Fitting a minibinder to a bacterial GxxExxY protein

How does a small protein grip a surface that is both greasy and charged? This largely helical site on a bacterial GxxExxY protein mixes hydrophobic side chains, which favor burial, with acidic and basic ones, which are costly to take out of water without a partner.

The target: MAGDYDNRGGYNRHHRGGYGGHHGGRHGGHSGNRRPGGQLDELDPALTELSRRVIGCAIEVHKELGPGYPLEVYKKSLQIELKAEEIPFKADHPFEVEFDGEIVGTVTADLFIGDRFLVGIMAEHMEIGTQPRSELRAKLRAADFELGLIINFGERRLKDGLVRVLNPDKLRELRGEVDEDEYEYVDEDEEETGEKAAAGAESESDTEE

The starting binder, with two helices and 68 residues: QEEELSPRERALQRLFEEFLDKMHDAYEELRERFKATTPEDFEARRAARRERFRALQEELQAAIAAQQ

Predicted complex (target, then binder):
């Protein structure tokens, strides 16, 4: 249904708001096409450094093993390298999912790094598509963290198998934009983003009406 | 449907991709240079890897700051 789903509603306050994300103004396939803005600028530098250290471990594992092994080989090898670099982590760590104050399920992160961000590990001979990204973003919402990283060891070059996933609602909270008035200004993005899209696409240019 | 990134977001994405390329190349170079199997050689490679990572991270941070 619908409810609209719009994550743009900012209804991530589990509270009653479980609903904004429920139905989307049904525009025919319209669904959550907001872009987060300024994402690299908004991350804590210590967090970005930690994530880059994890990427370094993944590069080392991938250079040693190459693509083609089963997923469990990469999961164990990455954990060995993380330990060697003294990066704390928890493997297969569960987080509870709440709806309206009740626990309705759990999600599991392949790795939970330094109590600061989540990692999903893949070993597929294919690009990281929308489903793994959406799944990790949901885990970020449930666990209330701003950063996740998908690492696909099945690619020939690890950089092609690396995707950062952000939780925009958490980023807005960290910026202090959680008031309802701020939510309404952000929700008028169609004027600002429409202005940019119009400026980019509108050759009609004009004039006002 | 791919959403368009803003010019700033696209620039930051390019800087991060360049950082990953440089790390990839540096790690490969260090593996070639430190092929010996003694414990001291493995530690030297790991130490060189950490130092090169730190330098690349500082370069990336400076380039990101220049995007303001």
């Amino acid at each position: 249904m619908a409810g609209d789903y719009d994550n743009r509603g900012g209804y991530n306050r589990h509270h009653r708001g479980g609903y904004g994300g429920h139905h989307g103004g049904r525009h025919g396939g319209h669904s959550g096409n907001r872009r987060p803005g300024g994402q690299l600028d908004e991350l804590d530098p210590a967090l970005t450094e930690l994530s880059r250290r994890v990427i370094g471990c993944a590069i080392e594992v991938h250079k040693e093993l190459g693509p083609g092994y089963p997923l469990e080989v990469y999961k164990k090898s990455l954990q060995i390298e993380l330990k060697a670099e003294e990066i704390p982590f928890k493997a297969d760590h569960p987080f509870e999912v709440e709806f309206d104050g009740e626990i309705v399920g759990t999600v599991t992160a392949d790795l939970f790094i330094g109590d600061r961000f989540l990692v999903g590990i893949m070993a597929e001979h294919m690009e990281i598509g929308t489903q793994p990204r959406s799944e990790l973003r949901a885990k970020l919402r449930a666990a209330d963290f701003e950063l996740g990283l998908i690492i696909n060891f099945g690619e020939r070059r690890l950089k092609d198998g690396l995707v950062r996933v952000l939780n925009p609602d958490k980023l807005r909270e960290l910026r202090g934009e959680v008031d309802e008035d701020e939510y309404e200004y952000v929700d008028e993005d169609e004027e600002e983003t429409g202005e940019k899209a119009a400026a980019g696409a509108e050759s009609e240019s004009d004039t006002e009406e | 449907q791919e959403e368009e990134l803003s010019p700033r977001e696209r620039a930051l994405q390019r800087l991060f991709e360049e950082f990953l390329d440089k790390m990839h190349d540096a790690y490969e170079e260090l593996r070639e240079r430190f092929k010996a199997t003694t414990p001291e050689d493995f530690e030297a490679r790991r130490a060189a890897r950490r130092e090169r990572f730190r330098a690349l991270q500082e370069e990336l941070q400076a380039a990101i700051a220049a995007q303001q």

Nobody measured binding here; every structure and outcome is a computed prediction. Each trial edits the best design so far and is compared with it. Residues belong to the binder unless marked as the target's.

Problem 1. Can I order E9→A + R50→Q without worrying about losing binding?

Solution. No, predicted binding drops sharply, and the binder cannot be placed reliably. E9 on helix 1 originally rests against target G37, while R50 on helix 2 forms a salt bridge with target E85. Neutral glutamine cannot replace that charge pairing, but either edit could be responsible.

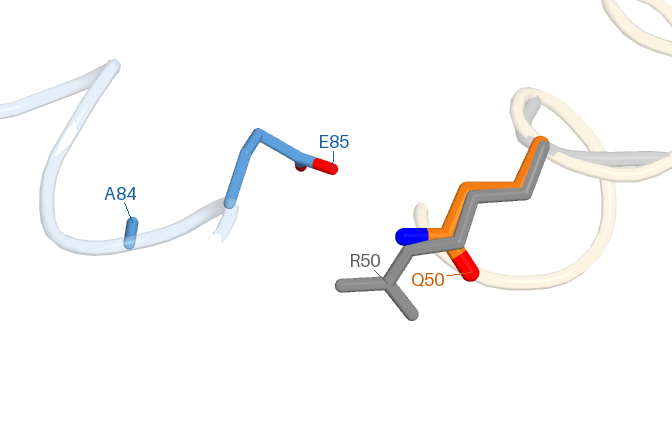
R50→Q near target A84 and E85, overlaid on the earlier pose, with the old side chain gray, the new one orange and target residues blue. Here and below, any dashes link polar atoms that lie close in one sampled model; only those that persist from model to model count as bonds in the text.

Problem 2. Does binding survive L12→V intact?

Solution. No, it is predicted to weaken. L12 on helix 1 only grazes target D41, yet valine leaves the binder's placement uncertain. So light a contact explains little; valine's poorer fit to helices may contribute.

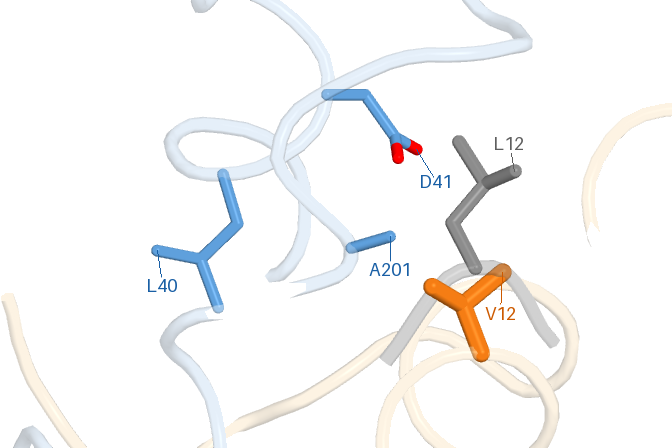
L12→V with target L40 and D41.

Problem 3. Gain, loss or no change from E17→L?

Solution. A predicted gain, and the edit is kept. Neither side chain at this helix 1 position touches the target consistently. The binder shifts, but direct contacts do not explain the improvement.

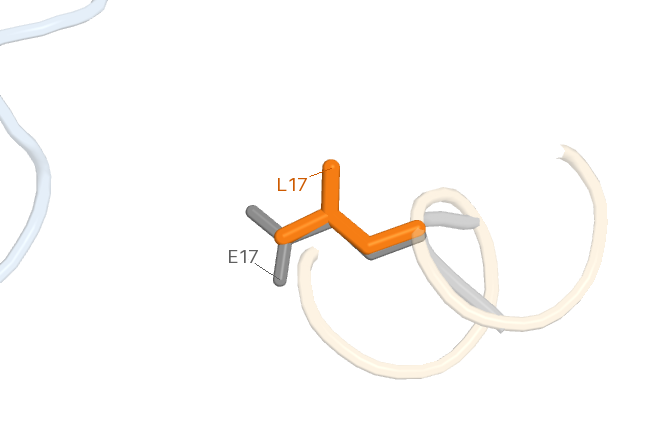
E17→L, with the old binder overlaid on the new pose and no target residue close enough to draw.

Problem 4. Does L5→M + H24→M + Y27→F weaken the interaction between binder and target?

Solution. No, the modelled interaction tightens, and all three edits carry forward. On helix 1, H24 lies against target K63, whereas flexible, nonpolar M24 meets target I59, R157 and K159. F27 keeps tyrosine's contacts with target G56, I59 and E60, and loop position 5 still has no steady partner. As the binder moves, D21 gains a salt bridge to target R157. Better packing may help, though no edit earns individual credit.

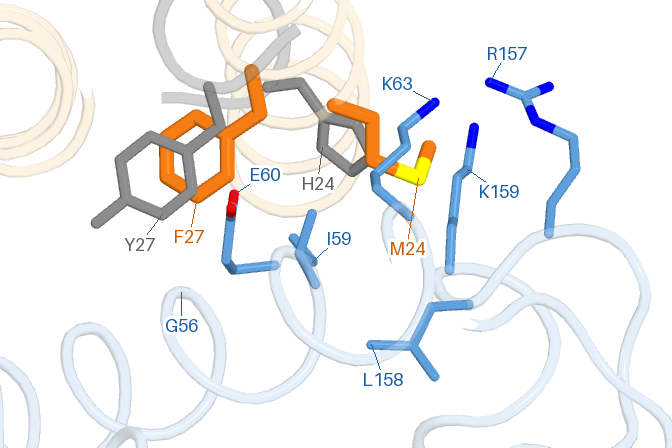
H24→M + Y27→F among target G56, I59, E60, K63, R157 and K159.

Problem 5. Can I order D21→F + R31→K + R49→A without risking binding?

Solution. No, binding likely drops steeply, and no dependable arrangement emerges. Beforehand, D21 and R31 on helix 1 pair with target R157 and K159, and target E64, respectively; R49 on helix 2 pairs with target E60, E81 and E85. Removing complementary charges from both helices plausibly hurts, but the effects cannot be separated.

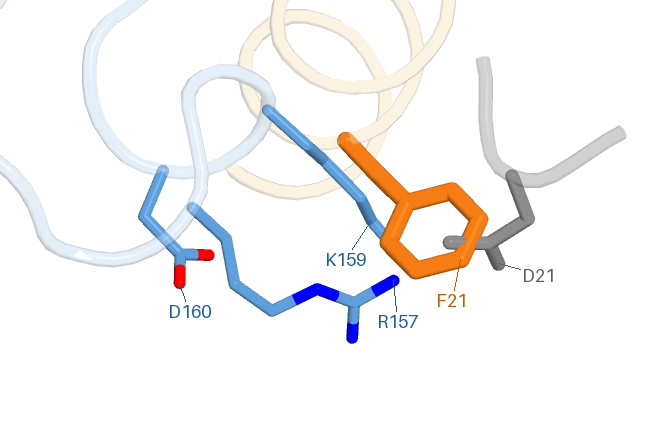
D21→F overlaid on the earlier pose, beside target R157, K159 and D160.

Problem 6. Does binding come through F16→I + R31→S intact?

Solution. No, predicted binding weakens greatly, leaving the pose uncertain. On helix 1, F16 originally presses on target I55 and R164, while R31 touches target K63 and pairs with target E64. Isoleucine lacks the broad ring and serine lacks the reach and charge; either loss could matter.

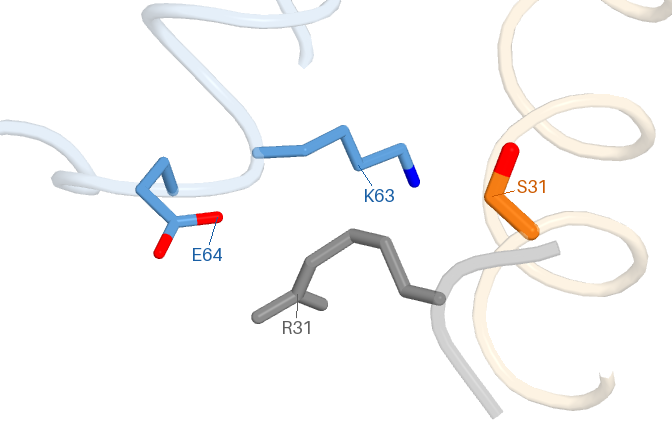
R31→S overlaid on the earlier pose, near target K63 and E64.

Problem 7. Gain, loss or no change from E9→Y?

Solution. A predicted loss. This helix 1 position trades contact with target G37 for target Q39, and the binder shifts. A bulky, neutral ring may suit this target loop less well than glutamate does.

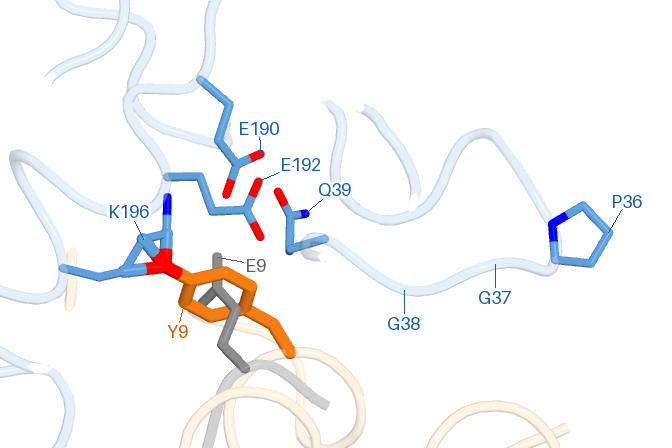
E9→Y beside target P36, G37, G38 and Q39.

Problem 8. Does L20→F + F42→H weaken the interaction?

Solution. Yes, the modelled interaction is much weaker. L20 on helix 1 nestles against target K159 and L162. Phenylalanine also reaches target I55 and I59, but the binder moves: F16 loses target R164, and D21 loses its bridge to target R157 and its packing against target K159. Position 42 on helix 2 has no lasting contact either way. Extra bulk at 20 may displace its neighbors.

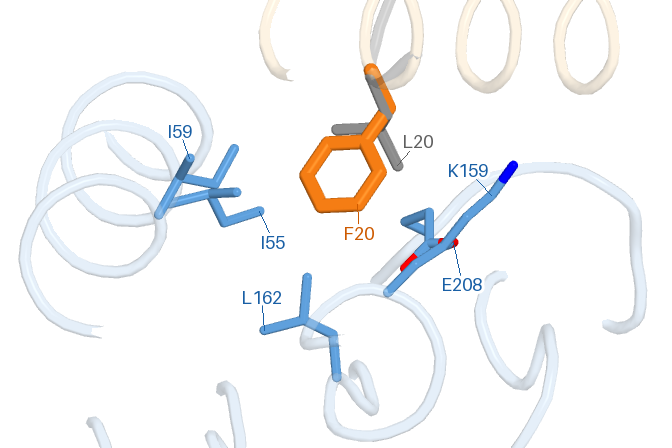
L20→F among target I55, I59, K159 and L162, with the old binder overlaid on the new pose.

Problem 9. Can I order E28→Q + F53→L without fear of losing binding?

Solution. Yes, binding is expected to improve, and both edits stay. On helix 1, position 28 exchanges a salt bridge with target K63 for a hydrogen bond. On helix 2, leucine retains phenylalanine's contact with target R53 but not target R52. Meanwhile F27 gains target K63 and M23 loses target G56. These trades offer no clear explanation.

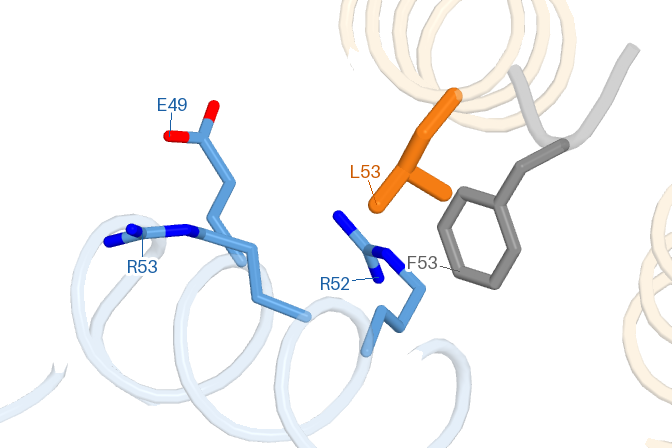
F53→L beside target E49, R52 and R53.

Problem 10. Does binding survive E9→Q + Q57→A intact?

Solution. No, computed binding falls sharply, with no trustworthy placement. Beforehand, E9 on helix 1 merely brushes target Q39, while Q57 on helix 2 touches target E49 and hydrogen-bonds to target R52. Alanine cannot make that bond, but removing the charge at 9 could also be responsible.

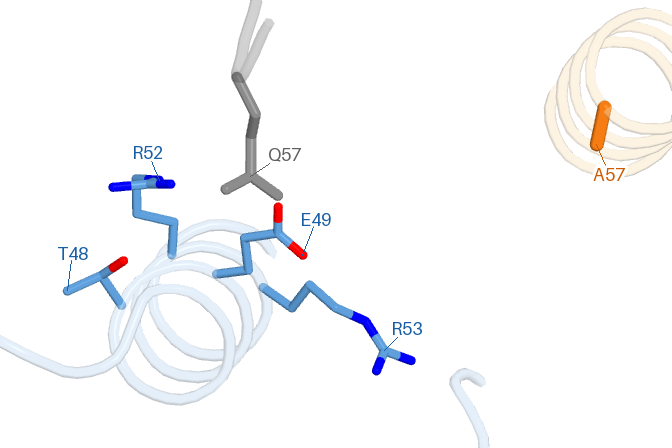
Q57→A overlaid on the earlier pose, near target T48, E49, R52 and R53.

Problem 11. Gain, loss or no change from L20→F alone?

Solution. A large predicted loss. The ring keeps leucine's contact with target K159 but swaps target L162 for I55. The binder shifts, F16 loses target I55, and M24 loses target R157. This edit suffices to do harm, probably by crowding helix 1 out of position.

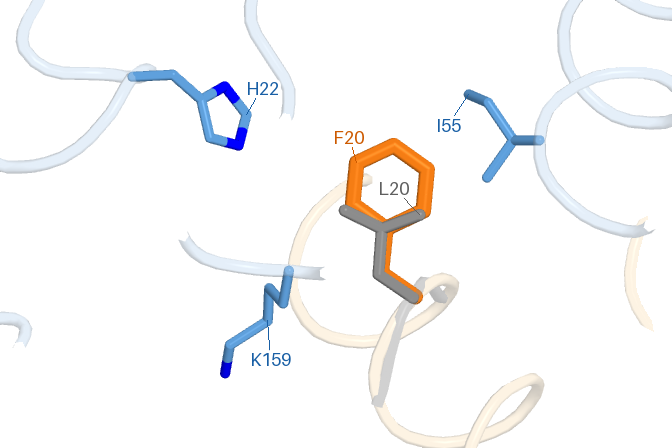
L20→F near target I55 and K159, with the old binder overlaid on the new pose.

Problem 12. Does R49→K weaken the interaction?

Solution. No, the predicted interaction is essentially unaffected, and R49 stays. Lysine on helix 2 preserves the bridges to target E60 and E81, though not E85. As the binder shifts, R31 stops packing against target E64 and R45 loses its bridge to target E60. Retaining the positive charge appears sufficient here.

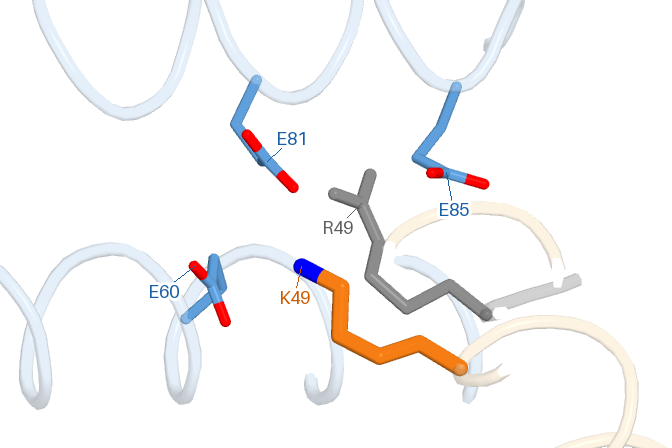
R49→K with target E60, E81 and E85.

Problem 13. Can I order F19→W + Q57→S without worrying about binding?

Solution. Yes, predicted binding improves, and both edits are adopted. On helix 1, the larger tryptophan keeps phenylalanine's contact with target R52 and adds target I55. On helix 2, serine gives up glutamine's hydrogen bond and only skims target R52. The binder resettles: F16 gains target L162, L53 gains target R52, and F27 trades target K63 for E60. Broader packing may explain the pair's benefit. The hydrogen bond looks dispensable here, which cautions against blaming it for trial 10.

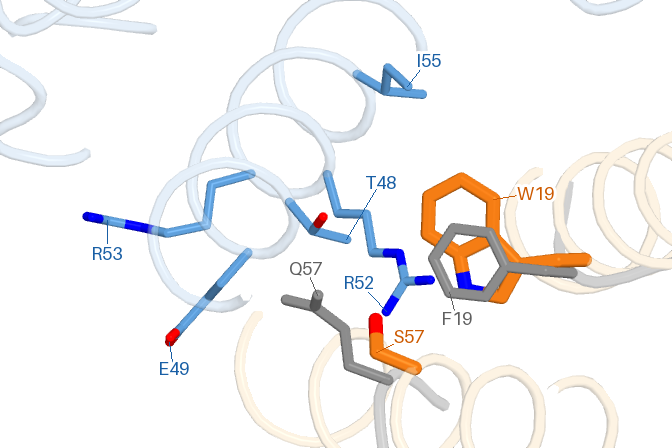
F19→W + Q57→S around target E49, R52, R53 and I55.

Problem 14. Does binding remain intact after Q1→S + Q61→D?

Solution. Yes, it is predicted to hold about steady, and neither edit is kept. Loop position 1 has no regular partner before or after. On helix 2, Q61's packing and hydrogen bond with target R52 give way to aspartate's salt bridge, apparently an even exchange.

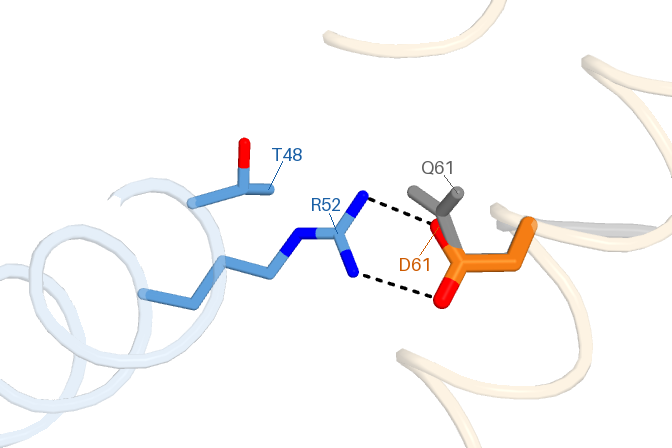
Q61→D near target T48 and R52.

Problem 15. Gain, loss or no change from E9→Q + F16→D + R45→K?

Solution. A heavy predicted loss, with no reliable pose. Beforehand, on helix 1, E9 grazes target Q39 and F16 lies against target I55, L162 and R164; R45 on helix 2 pairs with target E60. Burying aspartate against greasy side chains is probably costly, although the other edits may contribute.

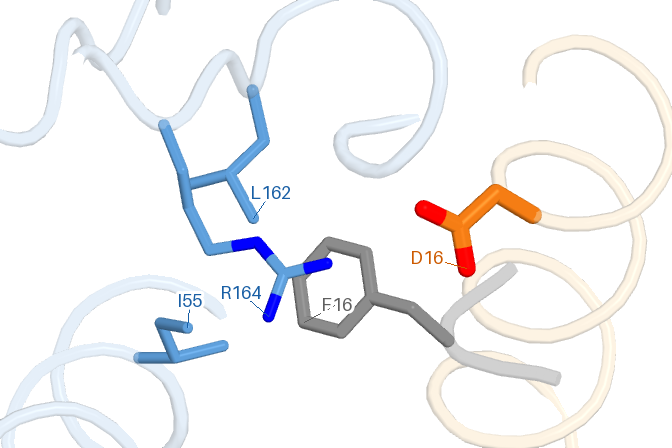
F16→D overlaid on the earlier pose, beside target I55, L162 and R164.

The overall best design comes from trial 13 and carries L5→M + E17→L + F19→W + H24→M + Y27→F + E28→Q + F53→L + Q57→S. Its interface is confidently modelled, and it is predicted to bind far better than the start.

Its sequence: QEEEMSPRERALQRLFLEWLDKMMDAFQELRERFKATTPEDFEARRAARRERLRALSEELQAAIAAQQ

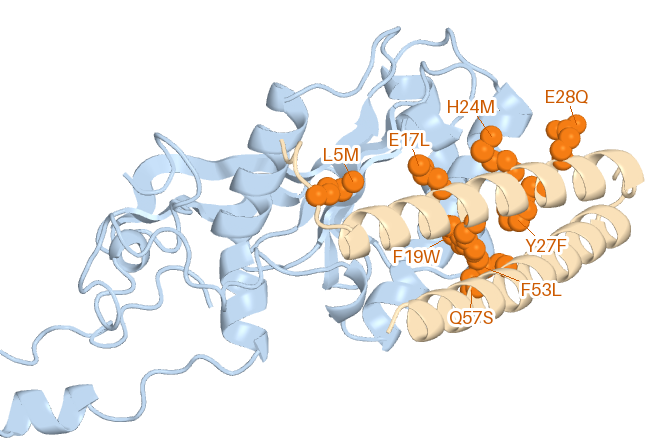
The final complex, with the target pale blue, the binder pale orange and side chains that differ from the start as orange spheres.

What, then, does this target want? The predictions favor a nonpolar face on helix 1, with aromatic rings at 16, 19 and 27, leucine at 20 and methionines at 23 and 24, covering target I55, I59 and L162. Around it they favor complementary charges: R8 for target D41, D21 for target K159, and positive residues at 31, 45, 46, 49 and 50 for target E60, E64, E81 and E85. L53, L60 and polar Q61 cover target R52 and R53.

The predictions argue against phenylalanine at 20, valine at 12 and tyrosine at 9; indeed, every trial replacing E9 fares worse, despite its modest contacts. Less certainly, because those edits come in groups, they discourage removing the ring at 16 or the charges at 21, 31, 49 and 50.